# Shaping a minibinder against a SnoaL-like protein

The target is a SnoaL-like domain-containing protein from Actinomycetes, possibly just one domain of it.

Target sequence: MTSGDLATRYLTEVSNERDPERRRKAIEGLFDEAIRYVDQDGPVDGREAFIRRIDDLAALMGPATLFSLKRPAQGVDDLLVFHWQLGTPDDDPVLGGSDVAIVRNGRITRLYAVLD

Starting binder, 71 residues: MKREKLSREELREIVKDIAAKPSITLLIILMRYYDVTVDEIREVLEELEKEGEAEEEVAELFRKVLDHYEN

Predicted complex (target, then binder):
């Protein structure tokens, strides 16, 4: 399992997943129990706080929105970097961003998100 | 992708929710994802503040963010 697989799975199984229970299960499989997530609103620690932050983001966006990679994810050692966009392949994206993650034992332990 | 349009009533409810559990991230997403202007958001925020539906400190913080993203 490669670092690129984790980025794709995160976007597909978490960011694009609209069913909260499936999203929660995906987070439990992809993220460490002690995940530290950081964005413009500061850090949250642990899966429950992370799930709440993701739920809030999902609630603002409509059901037709899809996250995708702008380009293949990149990694070195335990560092994973990926760039995403929100939209469809046929139109210009409405939102984009960059994430930096630390991966340990096949799970994300730290995730930093920066909006474009 | 065409940015989604909002009625004034819809915008008001979104801004109210974002201000109640204040989030800079969600405010940025609102500005980028929806077809709204910074001025429209300012007007709604002012209305909410006058009505006691948004805390003064939160409204001040959000105005600083909106100033940064003004076209």
């Amino acid at each position: 399992m490669t670092s690129g697989d984790l980025a794709t799975r995160y976007l597909t199984e978490v960011s694009n997943e609209r069913d909260p229970e499936r999203r929660r299960k995906a987070i439990e499989g992809l993220f460490d129990e002690a995940i530290r997530y950081v964005d413009q609103d500061g850090p949250v620690d642990g899966r429950e706080a992370f799930i709440r932050r993701i739920d809030d983001l999902a609630a603002l966006m409509g059901p037709a929105t899809l996250f995708s990679l702008k380009r293949p994810a990149q990694g070195v050692d335990d560092l994973l970097v990926f760039h995403w966009q929100l939209g469809t392949p046929d139109d210009d994206p409405v939102l984009g961003g960059s994430d930096v993650a630390i991966v340990r034992n096949g799970r994300i332990t730290r995730l930093y998100a920066v909006l474009d | 992708m065409k940015r989604e349009k909002l009625s004034r009533e819809e915008l008001r409810e979104i801004v109210k929710d974002i201000a109640a559990k204040p989030s800079i991230t969600l405010l940025i997403i609102l500005m980028r994802y929806y077809d709204v202007t910074v001025d429209e958001i300012r007007e709604v925020l002012e209305e909410l503040e006058k009505e006691g539906e948004a805390e003064e400190e939160v409204a001040e913080l959000f105005r600083k963010v909106l100033d940064h993203y003004e076209n």

The site on the target combines helical residues (D56, L57, L60), strand residues (including L86, V94, L95 and L115) and loops (including D39, Q40, D41, M61 and G62). The binder meets it mainly through its second helix.

All structures and binding effects here are computed rather than measured, and may be mistaken. Each candidate is made from, and compared with, the best design so far, called the template.

## 1. K2→A and L30→W

Is this pair affinity-enhancing, affinity-reducing or neutral?

Result: Predicted to be affinity-reducing. In the template, K2 only grazes target D91, and L30 grazes target L60. The candidate has no reliable pose. Tryptophan may be too bulky here, but the two effects cannot be separated.

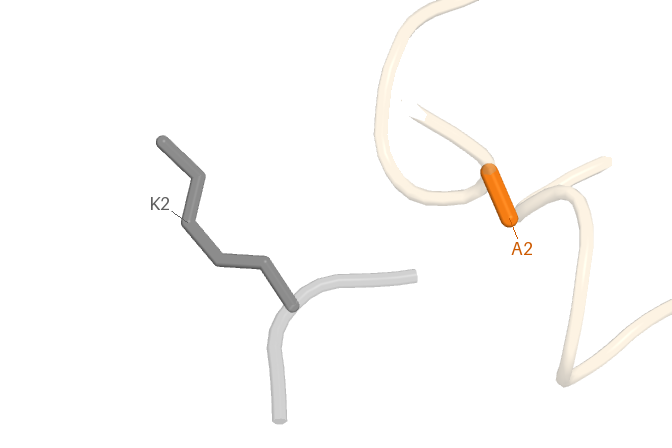
K2→A laid onto the earlier pose, with no target residue near enough to draw; close-ups show old side chains gray, new ones orange and target residues blue. In every panel, a dashed line is a polar contact in that particular model; the description keeps to bonds found in a majority of the models.

## 2. I24→V and H68→Y

Does this candidate outperform the template?

Result: No, they are predicted to perform alike, and the template stays. V24 loses the packing against target Q40 but keeps its backbone hydrogen bond to target D41, which may matter more. Neither residue at 68 makes steady contact.

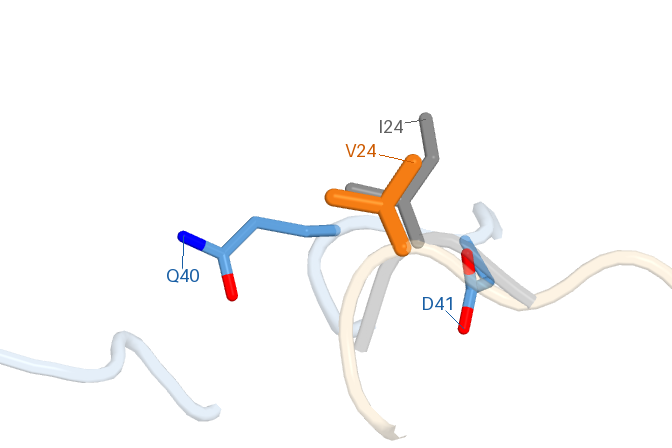
I24→V with target Q40 and D41.

## 3. L30→I

Would you expect a stronger or weaker binder?

Result: Weaker, by prediction. L30 has only marginal contact with target L60, yet its isomer leaves the pose uncertain. Branching close to the backbone may suit this helix position poorly.

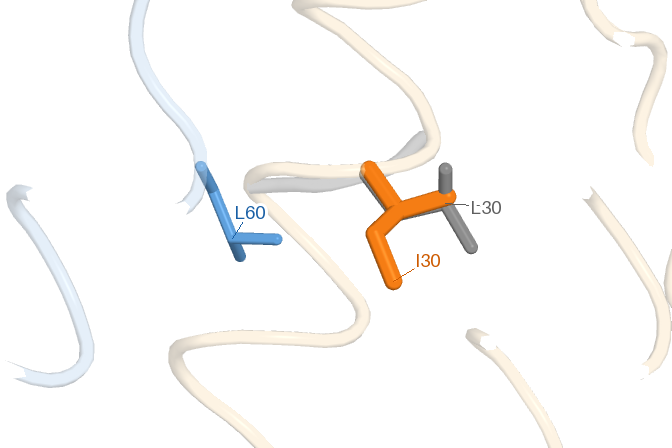
L30→I with target L60.

## 4. I29→W and Y33→N

Is binding preserved?

Result: No, predicted binding is reduced. I29 rests on target L60, while Y33 covers target M61, T65, L86 and V94 and hydrogen-bonds to the target's G62 backbone. No dependable pose remains. Crowding at 29 or losing the ring at 33 could each be responsible.

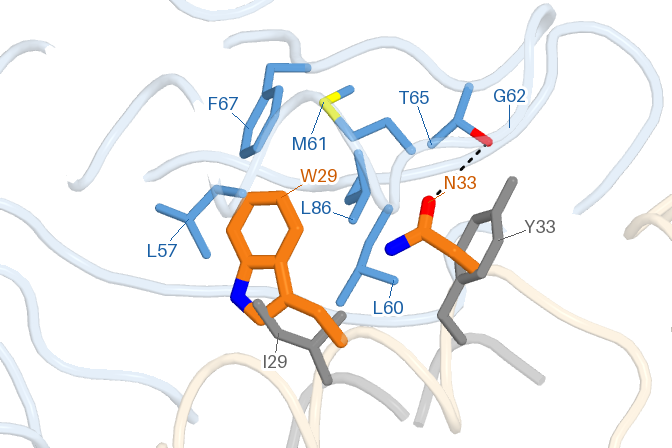
I29→W and Y33→N with target residues including L60, M61, G62 and L86.

## 5. I28→Q and R32→Q

Are these mutations likely to hurt the interaction?

Result: Yes, they are predicted to hurt it. I28 lies against target L115 and R32 against target L95, whereas the candidate cannot be placed confidently. Polar amides may cover those leucines poorly.

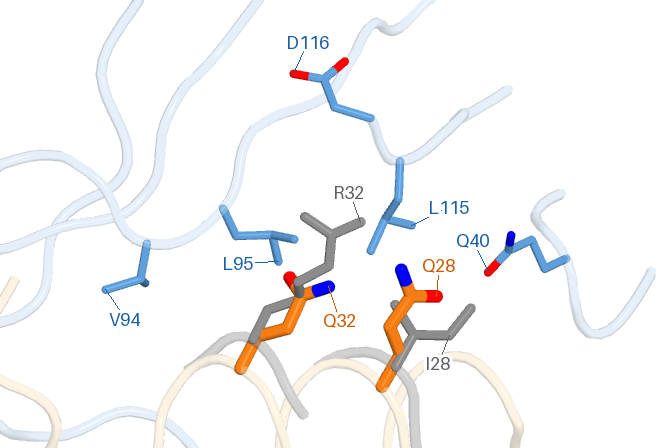
I28→Q and R32→Q with target residues including L95 and L115.

## 6. I24→Y and Y34→M

How would you categorise this pair's effect on affinity?

Result: Strongly affinity-reducing in the prediction, with no trustworthy pose. I24 sits at target Q40 and D41. Y34 leans on target L60 and hydrogen-bonds to its backbone, which methionine's side chain cannot do. Added bulk at 24 may also contribute.

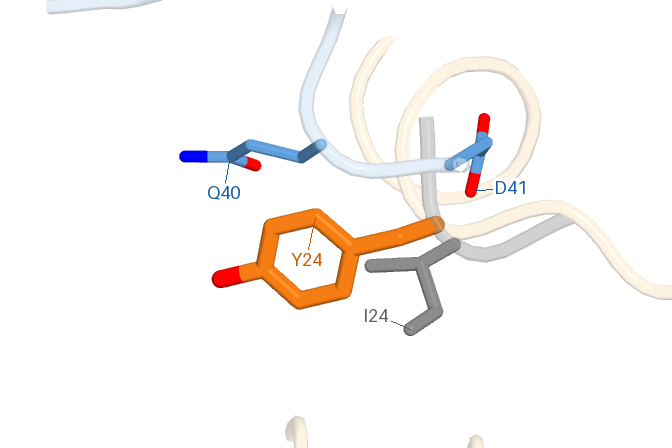
I24→Y with target Q40 and D41.

## 7. R3→Y and I24→Q

Does this candidate bind better than the template?

Result: No, it is predicted to underperform. Y3 gives up R3's packing on target V94 and merely brushes target D91. Q24 keeps the bond to target D41 and trades packing on target Q40 for a hydrogen bond to its backbone. Y33 loses target M61 and G62, although it bonds to target T65 and Y34 picks up G62. The new polar contacts apparently fail to repay the lost packing.

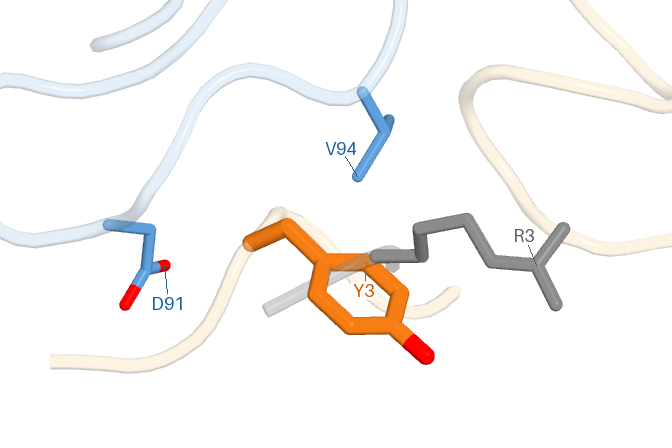
R3→Y with target D91 and V94.

## 8. I29→Q

Would you call this binder stronger or weaker?

Result: Much weaker, as modelled. I29 packs against target L60, but Q29 yields no convincing pose. The likely cost is burying an amide among nonpolar side chains.

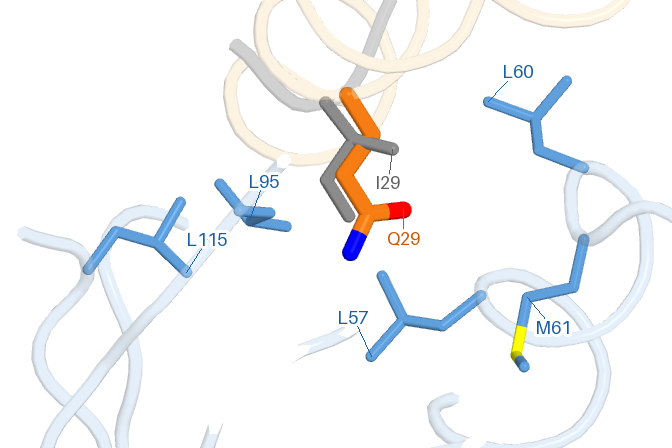
I29→Q with target L57, L60, M61, L95 and L115.

## 9. S7→T and I29→V

Does binding hold up?

Result: Predicted binding is preserved and greatly improved, so this candidate becomes the template. Where I29 reaches only target L60, V29 meets target L57, L60 and M61. A smaller nonpolar group may let the helix settle closer. Position 7 makes no steady contact either way, so V29 is the likelier cause, though it is not tested alone.

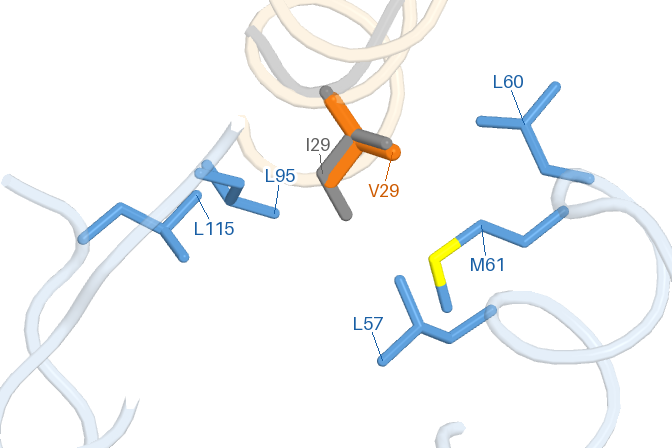
I29→V with target L57, L60, M61, L95 and L115.

## 10. I28→M and Y69→E

Is the interaction likely to suffer?

Result: No, the pair is predicted to help, and both mutations enter the template. M28 keeps target L115 and adds target Q40, plausibly through its longer, flexible side chain. T25 gains packing on target D39 and a hydrogen bond to the target's Q40 backbone. E69 drops Y69's faint contact with target Q40, and its share of the gain is unknown.

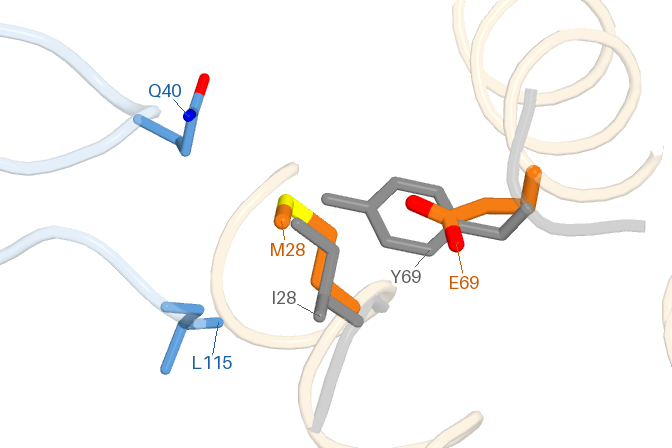
I28→M and Y69→E with target Q40 and L115.

## 11. E53→L

Is this mutation affinity-enhancing, affinity-reducing or neutral?

Result: Predicted to be sharply affinity-reducing. Neither residue in this binder loop touches the target steadily. Even so, M1 loses its backbone bond with target D92 and T25 loses its hold on target D39, while Y33 gains a bond to target T65. The contacts do not reveal how the effect travels.

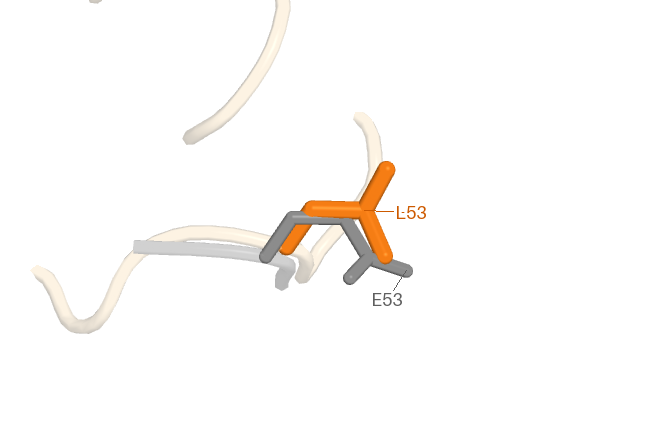
E53→L with the old binder laid onto the new pose and no target residue near enough to draw.

## 12. E4→P

Does this candidate outdo the template?

Result: No, predicted binding is about equal, and E4 stays. Neither loop residue holds a target contact, and proline's rigidity seems tolerated.

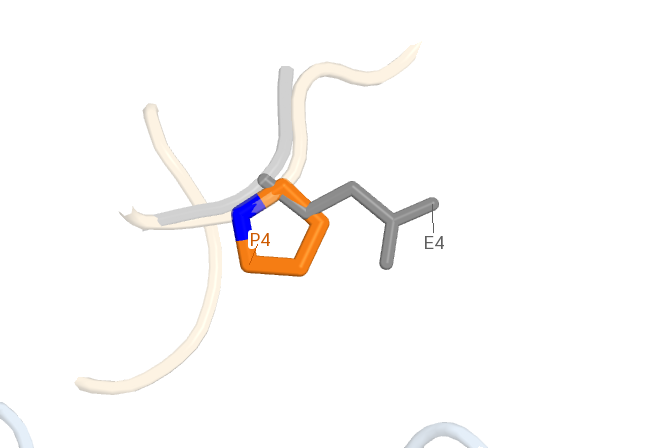
E4→P, with no target residue near enough to draw.

## 13. M28→V

Should this make a stronger or weaker binder?

Result: The prediction is weaker. V28 retains target L115 but falls short of target Q40. R3 also loses target V94 and T25 its hydrogen bond to target D39, although V29 and Y33 gain contacts. This lone mutation suggests that methionine's reach matters.

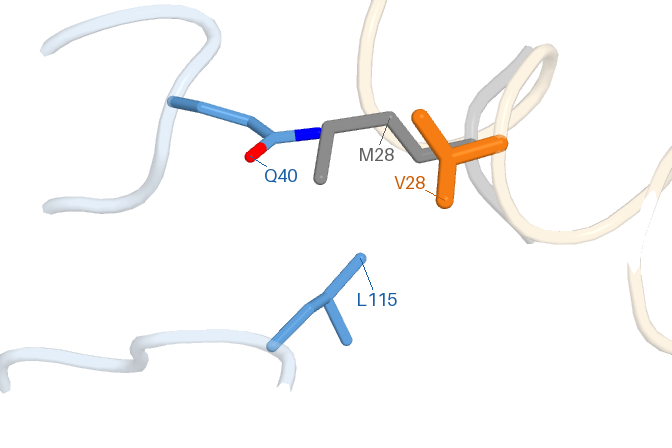
M28→V with target Q40 and L115.

## 14. I24→L and Y33→A

Is binding maintained?

Result: No, computed binding is greatly reduced. L24 reproduces I24's contacts, but A33 abandons target M61, G62, T65 and L86 and just skims target V94. T25 also loses some contacts. The missing tyrosine is the probable cause, though it is not isolated.

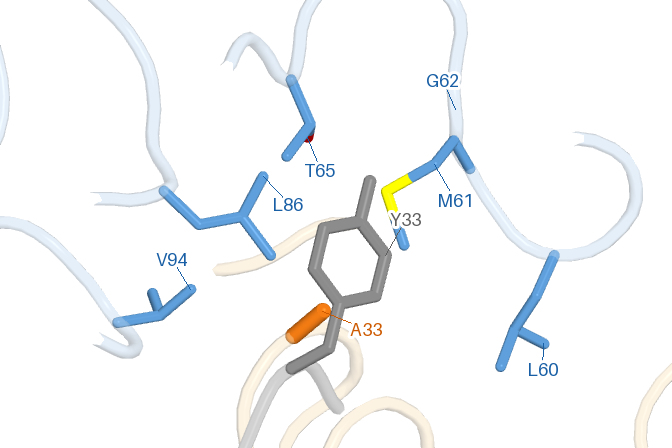
Y33→A with target L60, M61, G62, T65, L86 and V94.

## 15. I14→K

Is this mutation likely to harm the interaction?

Result: No, it is expected to help, and K14 joins the template. Both residues at this first-helix position only graze target L60. Elsewhere, M1 gains packing on target T65, K21 on target D56 and V29 on target L115, and K21 no longer sits near the like-charged target R52. The benefit looks indirect, perhaps aided by extra positive charge near an acidic site.

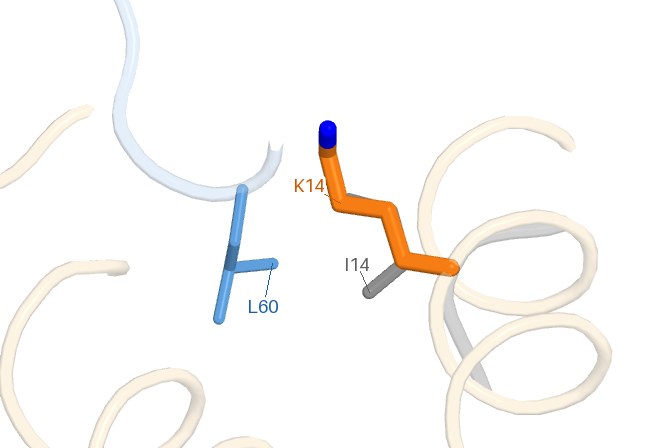
I14→K with target L60.

## 16. L30→F and Y34→N

Which affinity category fits this pair?

Result: Strongly affinity-reducing, by prediction. F30 packs on target L60 as L30 does, but N34 loses both of Y34's contacts with that residue. M1, K21 and V29 also shed contacts, though V29 gains target L57. Asparagine is probably too short, but F30 may share the blame.

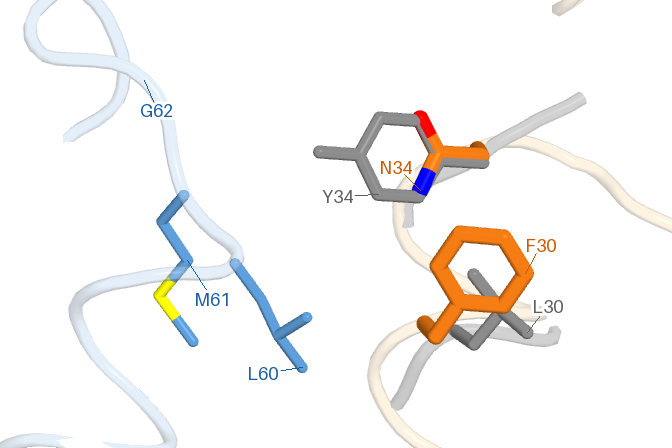
L30→F and Y34→N with target L60, M61 and G62.

## 17. T25→Q and L26→R

Does this candidate beat the template?

Result: No, it is modelled as underperforming. Q25 gains packing on target L57 and L115 but loses T25's side-chain hydrogen bonds to target D39 and D41. R26 keeps target D56 and L60, forms no salt bridge and loses target L57. Either loss could explain the decline.

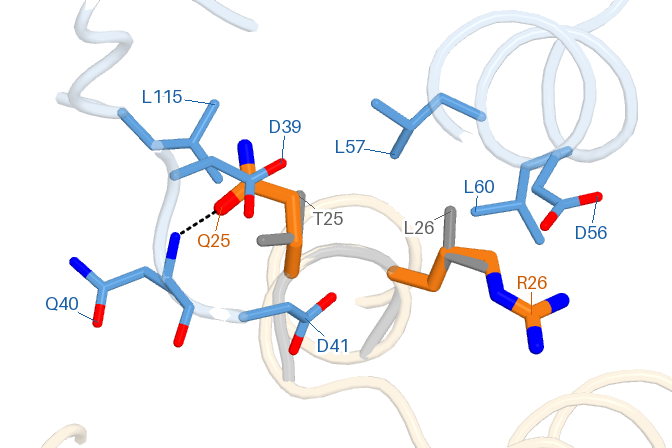
T25→Q and L26→R with target residues including D39, D41, D56, L57 and L60.

## The final design

The best design is candidate 15, carrying S7→T, I14→K, I28→M, I29→V and Y69→E. It has a confident modelled interface and is predicted to bind far better than the start.

Final sequence: MKREKLTREELREKVKDIAAKPSITLLMVLMRYYDVTVDEIREVLEELEKEGEAEEEVAELFRKVLDHEEN

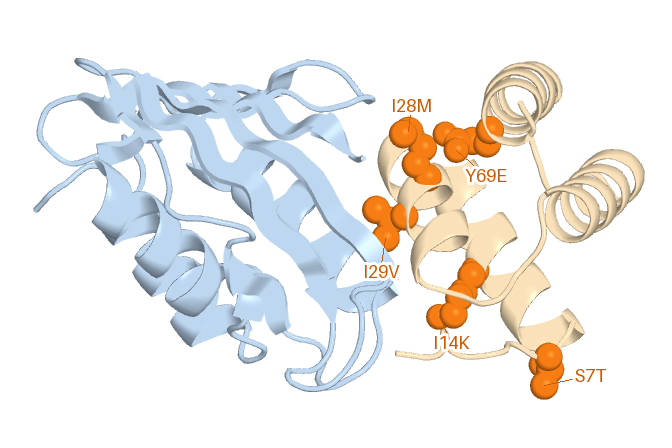
The final complex, with the target pale blue, the binder pale orange and changed side chains as orange spheres.

## What this target wants

The predictions favor a helix with polar contacts at its start and nonpolar packing along its face. Binder S23, T25 and the backbone at 24 hydrogen-bond to the target's D39–D41 loop, while K21 pairs with target D56. Binder M1 and R3 add packing on target V94.

Along the helix, the favored residues are leucines at 26 and 30 against target L60, a long, flexible methionine at 28 spanning target Q40 and L115, and a compact valine at 29. R32 covers target L95. Tyrosines at 33 and 34 combine packing with hydrogen bonds to the target backbone at G62 and L60.

The predictions argue against glutamine at 29, valine at 28 and isoleucine at 30, and, from paired mutations only, against replacing either tyrosine. Positions with little direct contact also count: lysine is favored at binder position 14, and leucine is best avoided at 53.